The starting design was an antibody Fv that sat across several strands of a Microbacterium N-acetyltransferase and their adjoining loops.

Target: MSDELNVRVERGEDRYEVFLDDVPAGFTAFYTDEEGRTVFPHTQVDPAFKGHGVASILVERALEDEAKRGETIVPLCPFVAKYLREHEVPGLKVAWP

Starting design: VH: EVQLVQSGAEVKKPGESLKISCKGSGYSITKDLIGWVRQMPGKGLEWMGYIIIKLSLIRYSEKFKVQVTISADKSISTAYLQWSSLKASDTAMYYCARRKLSWDTNEGLNVWGQGTLVTVSS VL: DIVMTQTPLSLSVTPGQPASISCRSSQSLELGSDTIGLHWYLQKPGQSPQLLIYEASNRFSGVPDRFSGSGSGTDFTLKISRVEAEDVGVYYCMQNLDVPYTFGQGTKVEIK

Backbone model:
């Protein structure tokens, strides 16, 4: 299903946003804490896209971008935490809460 | 102001085919969720399915997936609902309704077309 | 499918008096921290449905403040503080948390 769509993830001021052929489909929010870590408290994908793997793609690309940026992340969001327990993100530094 | 405009009322006989349309007035609906809702005479509202035209994403309520076809023409930003062989039980009012996709708010079906009355009788 | 149950199915109200309509879902309509997939519609006689309340409690643009919504989880309420003649019609709750979207059976409101 996702193989037929152009999936784009963009980093904004306080969230990574996912688009399917420019249709907004969801986001994973973040903020920087006092230690300079990127904290992920909440991930949300529109239910209309249920079953298309959109949330996993969003989180994967957000975490890959944070790894490239050299950031330490804090996975407060249960979905991000679950993703990290099940997948490796090369070069990512994780501060488990 | 966004407005959905549907094709006009239809009087058909059993076995005939039919295609009805839904289009935004001065507004492209290709990035929205466009749902189809049936209301049988004197009855409540029933969700039939939806299309997101830009994505060619179509989903049906299980009840309707073998009864109708949802489609679109992306070049004219128009959604369609169609039957290959109408039955008398297809007599109903059919609405299209729009949900704007947004990751911040969920306004439900916030714009409705005027409805298309389909009458199927001998 | 998420089942939506409205009560009462019919309501006859003296003008100027309050009305209350209950909607109950077969599972929670909350997703994430602030997403609620519960909405209220009014279908006036001979008209298309119109949105009144979205996400349980937010009045849609142009909706009079005598309409209010409340509730969470599986239990939701629409209230009309003072029913007017123009409020006659059928009220529906609808969920769009999951597909297929589903409507309550409708509550017919009449003036007596």
């Amino acid at each position: 299903m996702s193989d037929e769509l152009n999936v784009r993830v963009e980093r904004g001021e306080d969230r990574y946003e996912v688009f399917l052929d420019d249709v907004p489909a969801g986001f994973t929010a973040f903020y920087t804490d006092e230690e300079g870590r990127t904290v992920f408290p909440h991930t949300q994908v529109d239910p209309a896209f249920k079953g298309h793997g959109v949330a996993s793609i969003l989180v994967e690309r957000a975490l890959e971008d944070e790894a490239k940026r050299g950031e330490t992340i804090v996975p407060l969001c249960p979905f991000v935490a679950k993703y990290l327990r099940e997948h490796e993100v090369p070069g990512l530094k994780v501060a488990w809460p | 102001e966004v407005q959905l405009v549907q094709s006009g009322a239809e009087v058909k006989k059993p076995g005939e085919s039919l295609k009805i349309s839904c289009k935004g007035s001065g507004y492209s609906i290709t990035k929205d969720l466009i749902g189809w809702v049936r209301q049988m005479p004197g009855k409540g509202l029933e969700w039939m399915g939806y299309i997101i035209i830009k994505l060619s994403l179509i989903r049906y309520s299980e009840k309707f997936k073998v009864q109708v076809t949802i489609s679109a023409d992306k070049s004219i930003s128009t959604a369609y609902l169609q039957w290959s062989s109408l039955k008398a039980s297809d007599t109903a009012m059919y609405y299209c309704a729009r949900r704007k996709l947004s990751w911040d708010t969920n306004e439900g079906l916030n714009v409705w077309g005027q409805g298309t009355l389909v009458t199927v009788s001998s | 499918d998420i089942v939506m149950t409205q009560t009462p199915l019919s309501l006859s109200v003296t003008p100027g008096q309050p009305a209350s309509i209950s909607c109950r879902s077969s599972q929670s309509l909350e997703l994430g921290s602030d997403t609620i997939g519960l909405h209220w519609y009014l279908q006036k006689p001979g008209q298309s449905p119109q949105l009144l309340i979205y996400e349980a409690s937010n009045r849609f643009s142009g909706v009079p403040d005598r309409f209010s919504g409340s509730g969470s989880g599986t239990d939701f309420t629409l209230k009309i503080s003072r029913v007017e003649a123009e409020d006659v019609g059928v009220y529906y709750c609808m969920q769009n948390l999951d597909v297929p979207y589903t409507f309550g059976q409708g509550t017919k409101v009449e003036i007596k």

All structures and binding effects were computed with a model, and none was measured. Binder residues are marked HC (heavy chain) or LC (light chain) and numbered sequentially along each chain; unmarked residues belong to the target.

In CDR-H2, HC Ile52, HC Leu55 and HC Leu57 gathered around Phe49. In CDR-H3, HC Trp103 lay on the strands, while HC Arg99 and HC Asp104 formed salt bridges with Asp46 and Arg15, respectively. The light chain reached Gln44, Pro47 and Lys50.

## Design 1: LC 33

Tyrosine in place of LC Ser33 was expected to enhance affinity, and this design became the incumbent, the best so far and the basis for further swaps. Serine had only grazed His42, whereas tyrosine rested against Ala29, Pro41 and His42. The ring's wider coverage probably outweighed the loss of the salt bridge from HC Asp104 to Arg15.

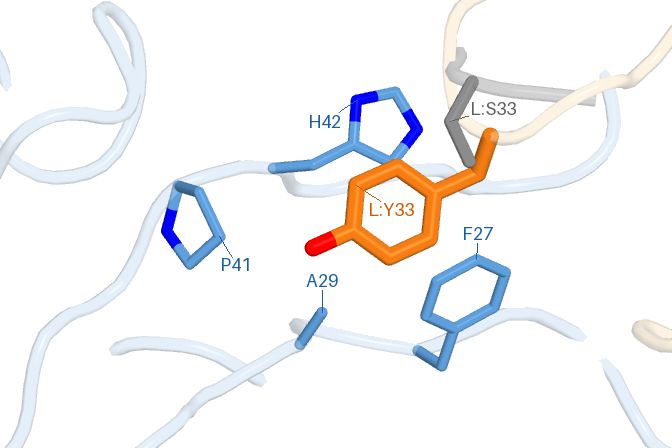
Tyrosine (orange) in place of LC Ser33 (gray, overlaid on the new pose), with target Ala29, Pro41 and His42 in blue. In every panel, a dashed line is a polar contact in that particular model; only those that persist from model to model count as bonds in the text.

## Design 2: HC 52, 55 and 102

Tryptophan in place of HC Ile52, phenylalanine in place of HC Leu55 and isoleucine in place of HC Ser102 were expected to reduce affinity sharply. No reliable pose emerged. Crowding around Phe49 was plausible, but no contacts were available to confirm it.

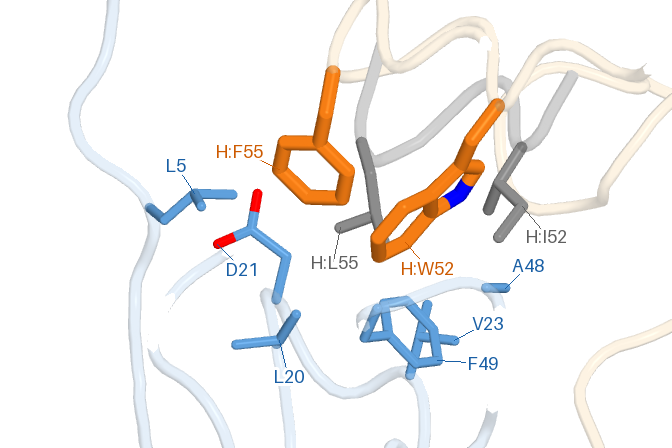
Tryptophan at HC 52 and phenylalanine at HC 55, with target Leu20, Val23 and Phe49.

## Design 3: HC 52, 55 and 101

With leucine in place of HC Ile52, arginine in place of HC Leu55 and tyrosine in place of HC Leu101, predicted affinity fell steeply. The complex could not be placed with confidence. Arginine may have been ill suited to the nonpolar patch of Leu20, Val23 and Phe49, though its effect was not isolated.

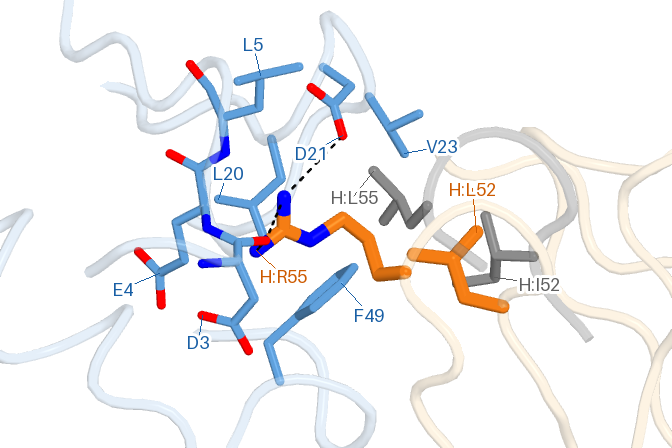
Leucine at HC 52 and arginine at HC 55, with target Leu20, Asp21, Val23 and Phe49.

## Design 4: LC 33

Isoleucine in place of LC Tyr33 was expected to reduce affinity. It retained His42 but missed Ala29 and Pro41, suggesting that a shorter, branched hydrophobic group could not match the ring's reach.

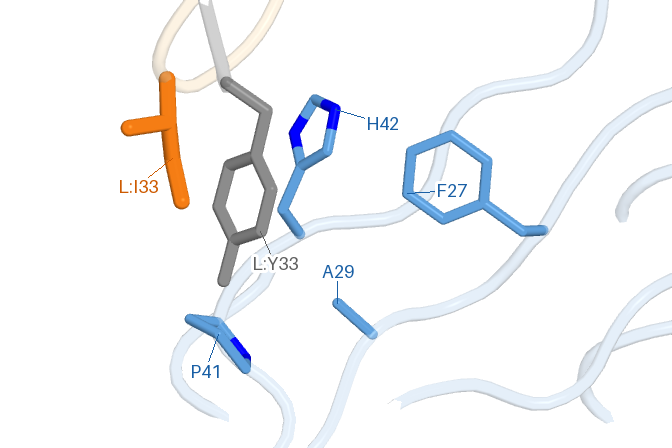
Isoleucine in place of LC Tyr33, with target Ala29, Pro41 and His42.

## Design 5: LC 37

Leucine in place of LC Gly37 left predicted affinity about the same and was not kept. Unlike glycine, it reached Pro47, and the Arg15 salt bridge returned. However, LC Tyr33 lost Ala29 and Pro41, so the changes may have cancelled.

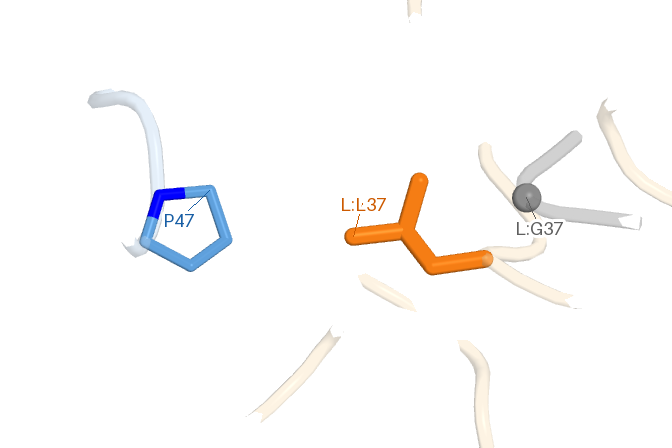
Leucine in place of LC Gly37, with target Pro47.

## Design 6: LC 33

Reduced affinity was expected from asparagine in place of LC Tyr33. The small polar amide made no lasting target contact, supporting the inference that tyrosine contributed by covering surface.

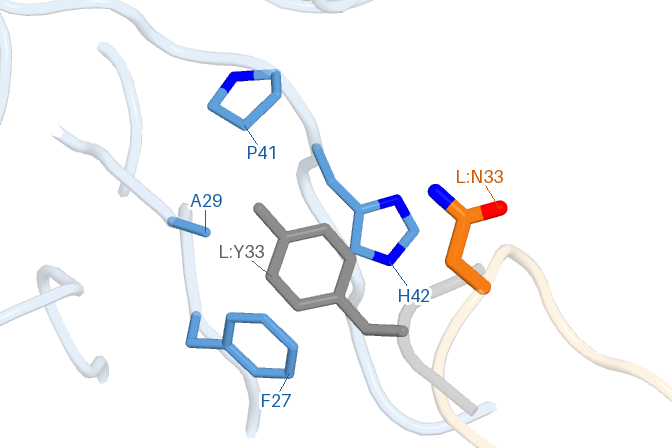
Asparagine in place of LC Tyr33, with target Ala29, Pro41 and His42.

## Design 7: LC 35

Tyrosine in place of LC Thr35 was expected to have little effect on affinity, and the incumbent stood. A hydrogen bond to Gln44 gave way to packing against the same residue. The Arg15 salt bridge returned while LC Tyr33 lost Pro41, apparently an even trade overall.

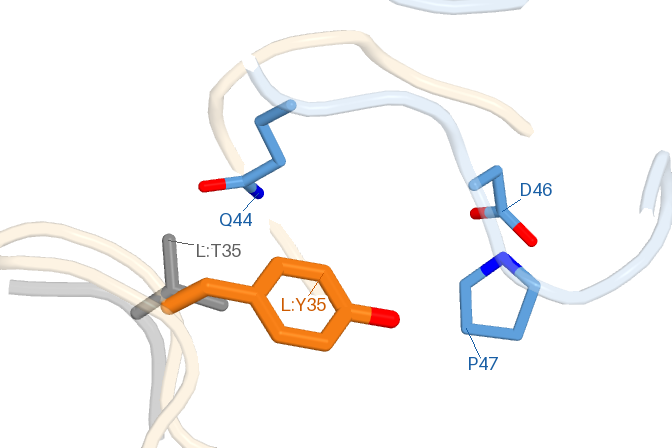
Tyrosine in place of LC Thr35, with target Gln44, Asp46 and Pro47.

## Design 8: HC 50, 52 and 102

Arginine in place of HC Tyr50, valine in place of HC Ile52 and threonine in place of HC Ser102 were together expected to reduce affinity. Arginine preserved the hydrogen bond to the Ala48 backbone but not the packing there, the shorter valine lost Phe49, and threonine merely brushed Asp46. Thinner nonpolar contact from CDR-H2 was a likely cause.

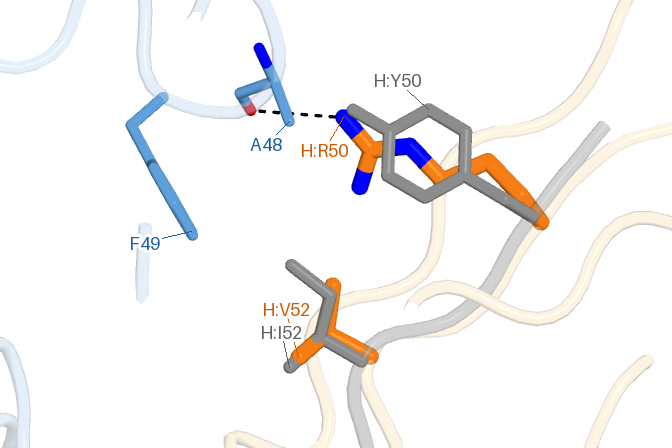
Arginine at HC 50 and valine at HC 52, with target Ala48 and Phe49.

## Design 9: HC 55

Tryptophan in place of HC Leu55 lowered predicted affinity. The indole kept Leu20, Asp21 and Val23 and added Leu5, but gave up Phe49. New salt bridges from HC Lys31 to Asp22 and HC Lys54 to Asp21 apparently could not compensate, suggesting that fit mattered more than size.

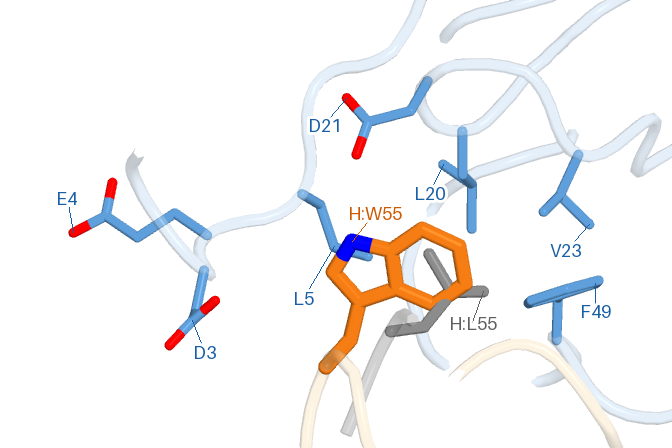
Tryptophan in place of HC Leu55, with target Leu5, Leu20, Val23 and Phe49.

## Design 10: HC 52, 59 and 99

Lysine in place of HC Ile52, glutamate in place of HC Arg59 and histidine in place of HC Arg99 were expected to reduce affinity greatly. The original residues had supplied Phe49 packing, a hydrogen bond to His52 and the Asp46 salt bridge. Each swap altered charge at an established contact, but without a dependable pose the cause remained uncertain.

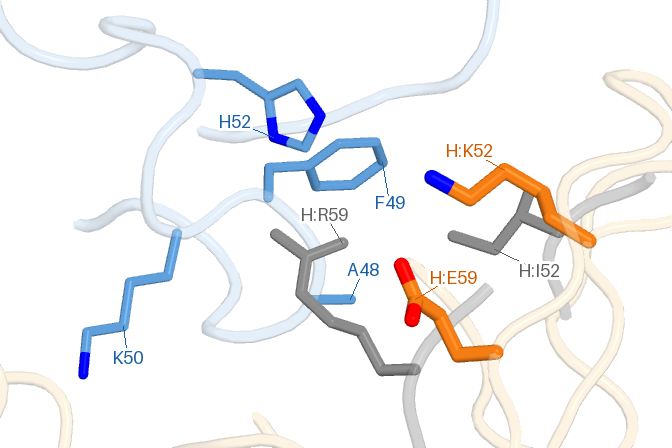
Lysine at HC 52 and glutamate at HC 59, with target Phe49, Lys50 and His52.

## Design 11: HC 52 and 55, LC 35

Methionine in place of both HC Ile52 and HC Leu55, with tyrosine in place of LC Thr35, was expected to reduce affinity. Both methionines met Val23 and Phe49, and tyrosine hydrogen-bonded to Asp46. HC Tyr50 lost its bond to Ala48, but the contacts did not clearly explain the decline.

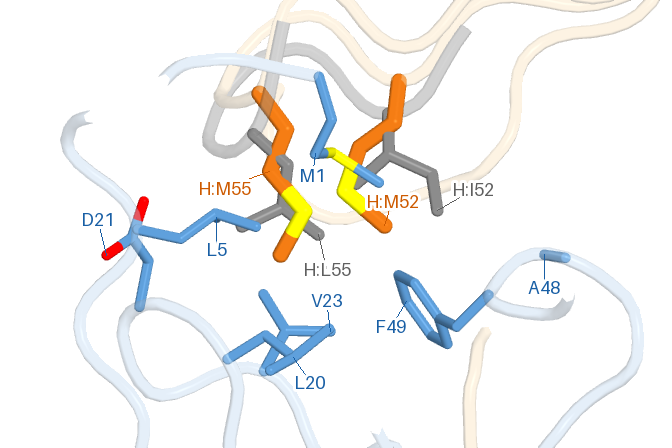
Methionines at HC 52 and HC 55, with target Leu20, Val23 and Phe49.

## Design 12: HC 56, LC 32 and 98

Predicted affinity dropped with tyrosine in place of HC Ser56, asparagine in place of LC Gly32 and glutamate in place of LC Asp98. Neither tyrosine nor asparagine engaged the target, and glutamate, despite its unchanged charge, lost the Lys50 salt bridge. Hydrogen bonds from HC Arg59 to His52 and HC Trp103 to Glu17 also disappeared, perhaps adding to the cost.

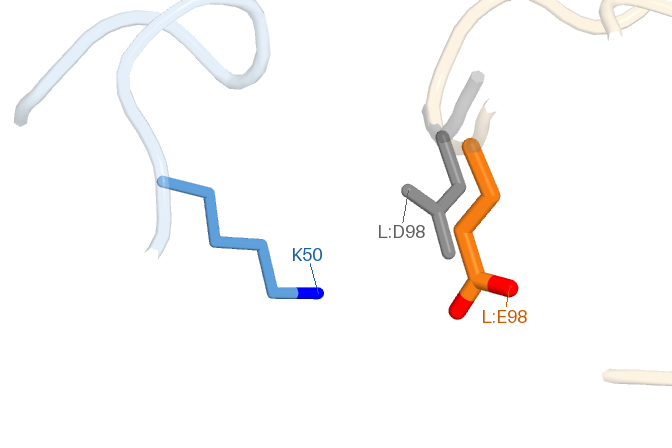
Glutamate in place of LC Asp98, with target Lys50 and the old binder overlaid on the new pose.

## Design 13: HC 103, LC 30 and 98

Phenylalanine in place of HC Trp103, leucine in place of LC Glu30 and glutamate in place of LC Asp98 were expected to enhance affinity, and all entered the incumbent. Tryptophan had lain against Arg15, Glu17 and Phe27, hydrogen-bonding to Glu17. The smaller ring settled on Glu17, Phe19, Pro24 and Gly26, and HC Asp104 regained its Arg15 salt bridge. LC Leu30 made no steady contact, and LC Glu98 only skimmed Lys50. A better CDR-H3 fit was therefore plausible, although no swap was tested alone.

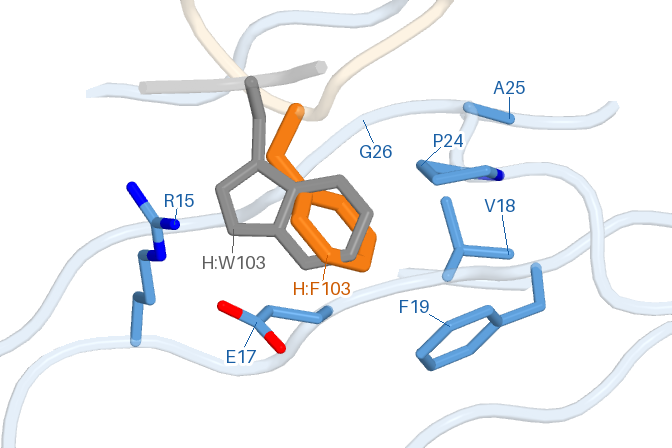
Phenylalanine in place of HC Trp103, with target Glu17, Phe19, Pro24 and Gly26.

## Design 14: HC 31, 56 and 103

Tyrosine in place of HC Lys31, with methionine in place of both HC Ser56 and HC Phe103, left expected affinity essentially unchanged, so the incumbent remained. Tyrosine touched Asp22 as well as Val23, while HC Met56 stayed clear of the target. HC Met103 covered the same residues as phenylalanine, hinting that this site did not require an aromatic ring.

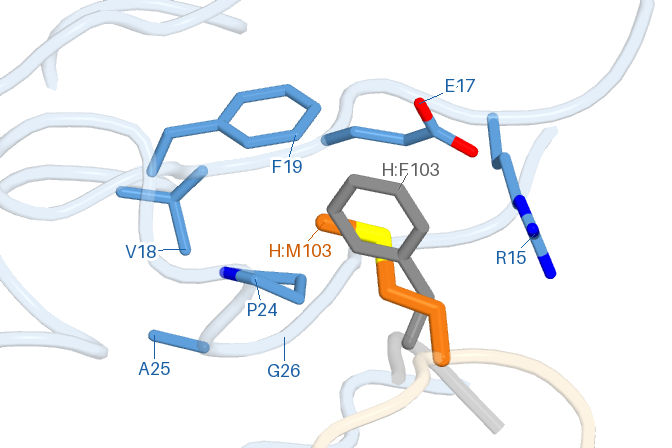
Methionine in place of HC Phe103, with target Glu17, Phe19, Pro24 and Gly26.

## Design 15: HC 50, 55 and 104

Phenylalanine in place of HC Tyr50, aspartate in place of HC Leu55 and glutamate in place of HC Asp104 were expected to reduce affinity. Phenylalanine leaned on Ala48, but aspartate lost Leu5 and Phe49 and sat near Asp21. Glutamate kept the Arg15 salt bridge while approaching Glu17. Both lost packing and repulsion between acidic groups may have contributed.

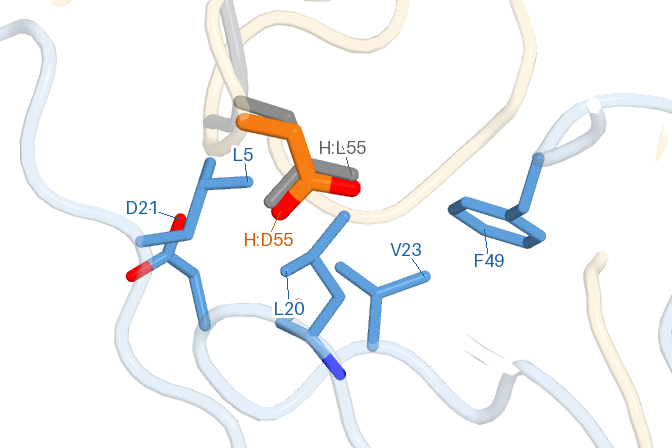
Aspartate in place of HC Leu55, with target Leu20, Asp21, Val23 and Phe49.

## Design 16: HC 102

Glycine in place of HC Ser102 reduced predicted affinity. Serine had lightly touched Pro24 and Asp46, and glycine still grazed Pro24, so direct contacts explained little. HC Leu101 lost Val23 and HC Asp104 lost Phe27, possibly because glycine loosened the loop.

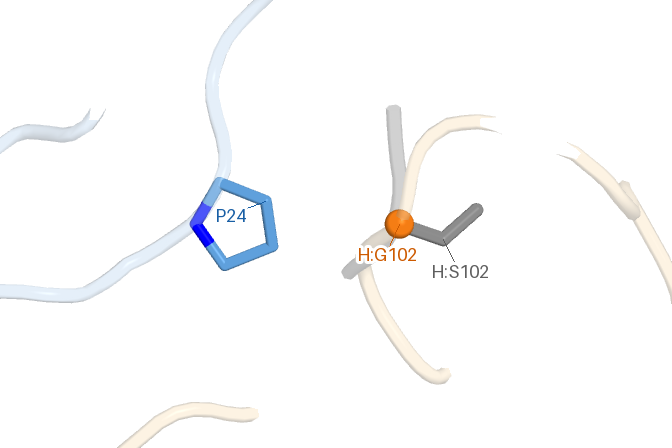
Glycine in place of HC Ser102, with target Pro24.

## Design 17: LC 37

On the current incumbent, leucine in place of LC Gly37 was expected to enhance affinity, and it was kept. Leucine made only glancing contact with Pro47, while LC Thr35 lost its hydrogen bond to Gln44 and HC Asp104 lost Phe27, so the contacts did not account for the gain. The same swap had been neutral in design 5, suggesting that its value depended on the surrounding sequence.

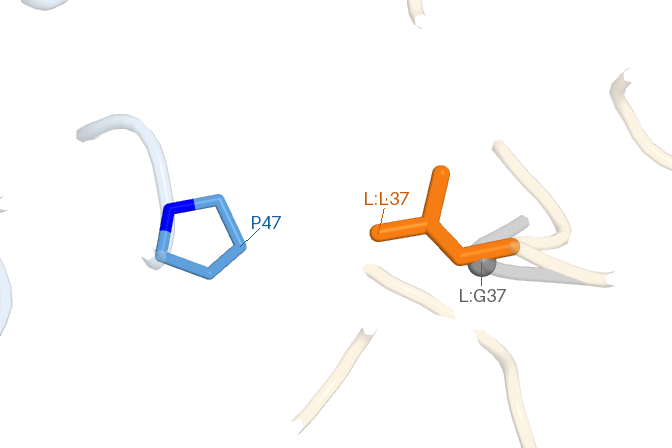
Leucine in place of LC Gly37, with target Pro47.

## What the predictions favored

Design 17 ranked highest, with predicted affinity far above that of the start. It carried HC Phe103, LC Leu30, LC Tyr33, LC Leu37 and LC Glu98.

Final design: VH: EVQLVQSGAEVKKPGESLKISCKGSGYSITKDLIGWVRQMPGKGLEWMGYIIIKLSLIRYSEKFKVQVTISADKSISTAYLQWSSLKASDTAMYYCARRKLSFDTNEGLNVWGQGTLVTVSS VL: DIVMTQTPLSLSVTPGQPASISCRSSQSLLLGYDTILLHWYLQKPGQSPQLLIYEASNRFSGVPDRFSGSGSGTDFTLKISRVEAEDVGVYYCMQNLEVPYTFGQGTKVEIK

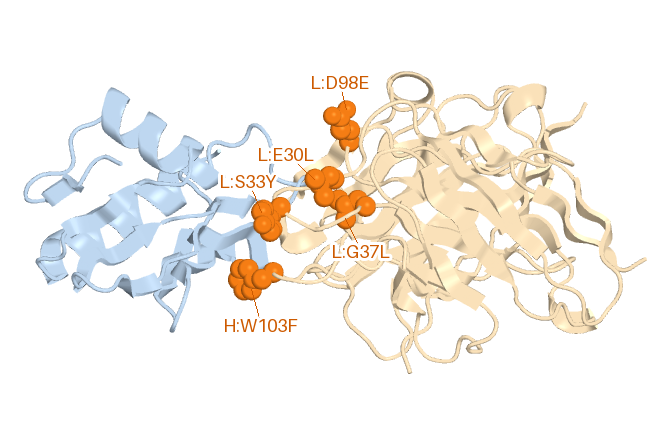
The final complex, with the target pale blue, the binder pale orange and side chains differing from the start as orange spheres.

The predictions favored medium-sized aliphatic side chains around Phe49, supplied by HC Ile52, HC Leu57 and HC Leu55, which also covered Leu20 and Val23. On the strands, they favored a nonpolar group at HC 103, phenylalanine or perhaps methionine, although both appeared only alongside other swaps. Tyrosine was preferred at LC 33 beside His42, and leucine at LC 37 helped in the final background. The best design also retained HC Tyr50 bonded to the Ala48 backbone, HC Arg99 paired with Asp46 and HC Asp104 paired with Arg15.

The predictions disfavored tryptophan at HC 55, glycine at HC 102 and the smaller residues tried at LC 33. Combinations that brought bulky rings or charge to HC 52 or HC 55 also fared poorly, pointing to close nonpolar packing around Phe49 as the feature to preserve.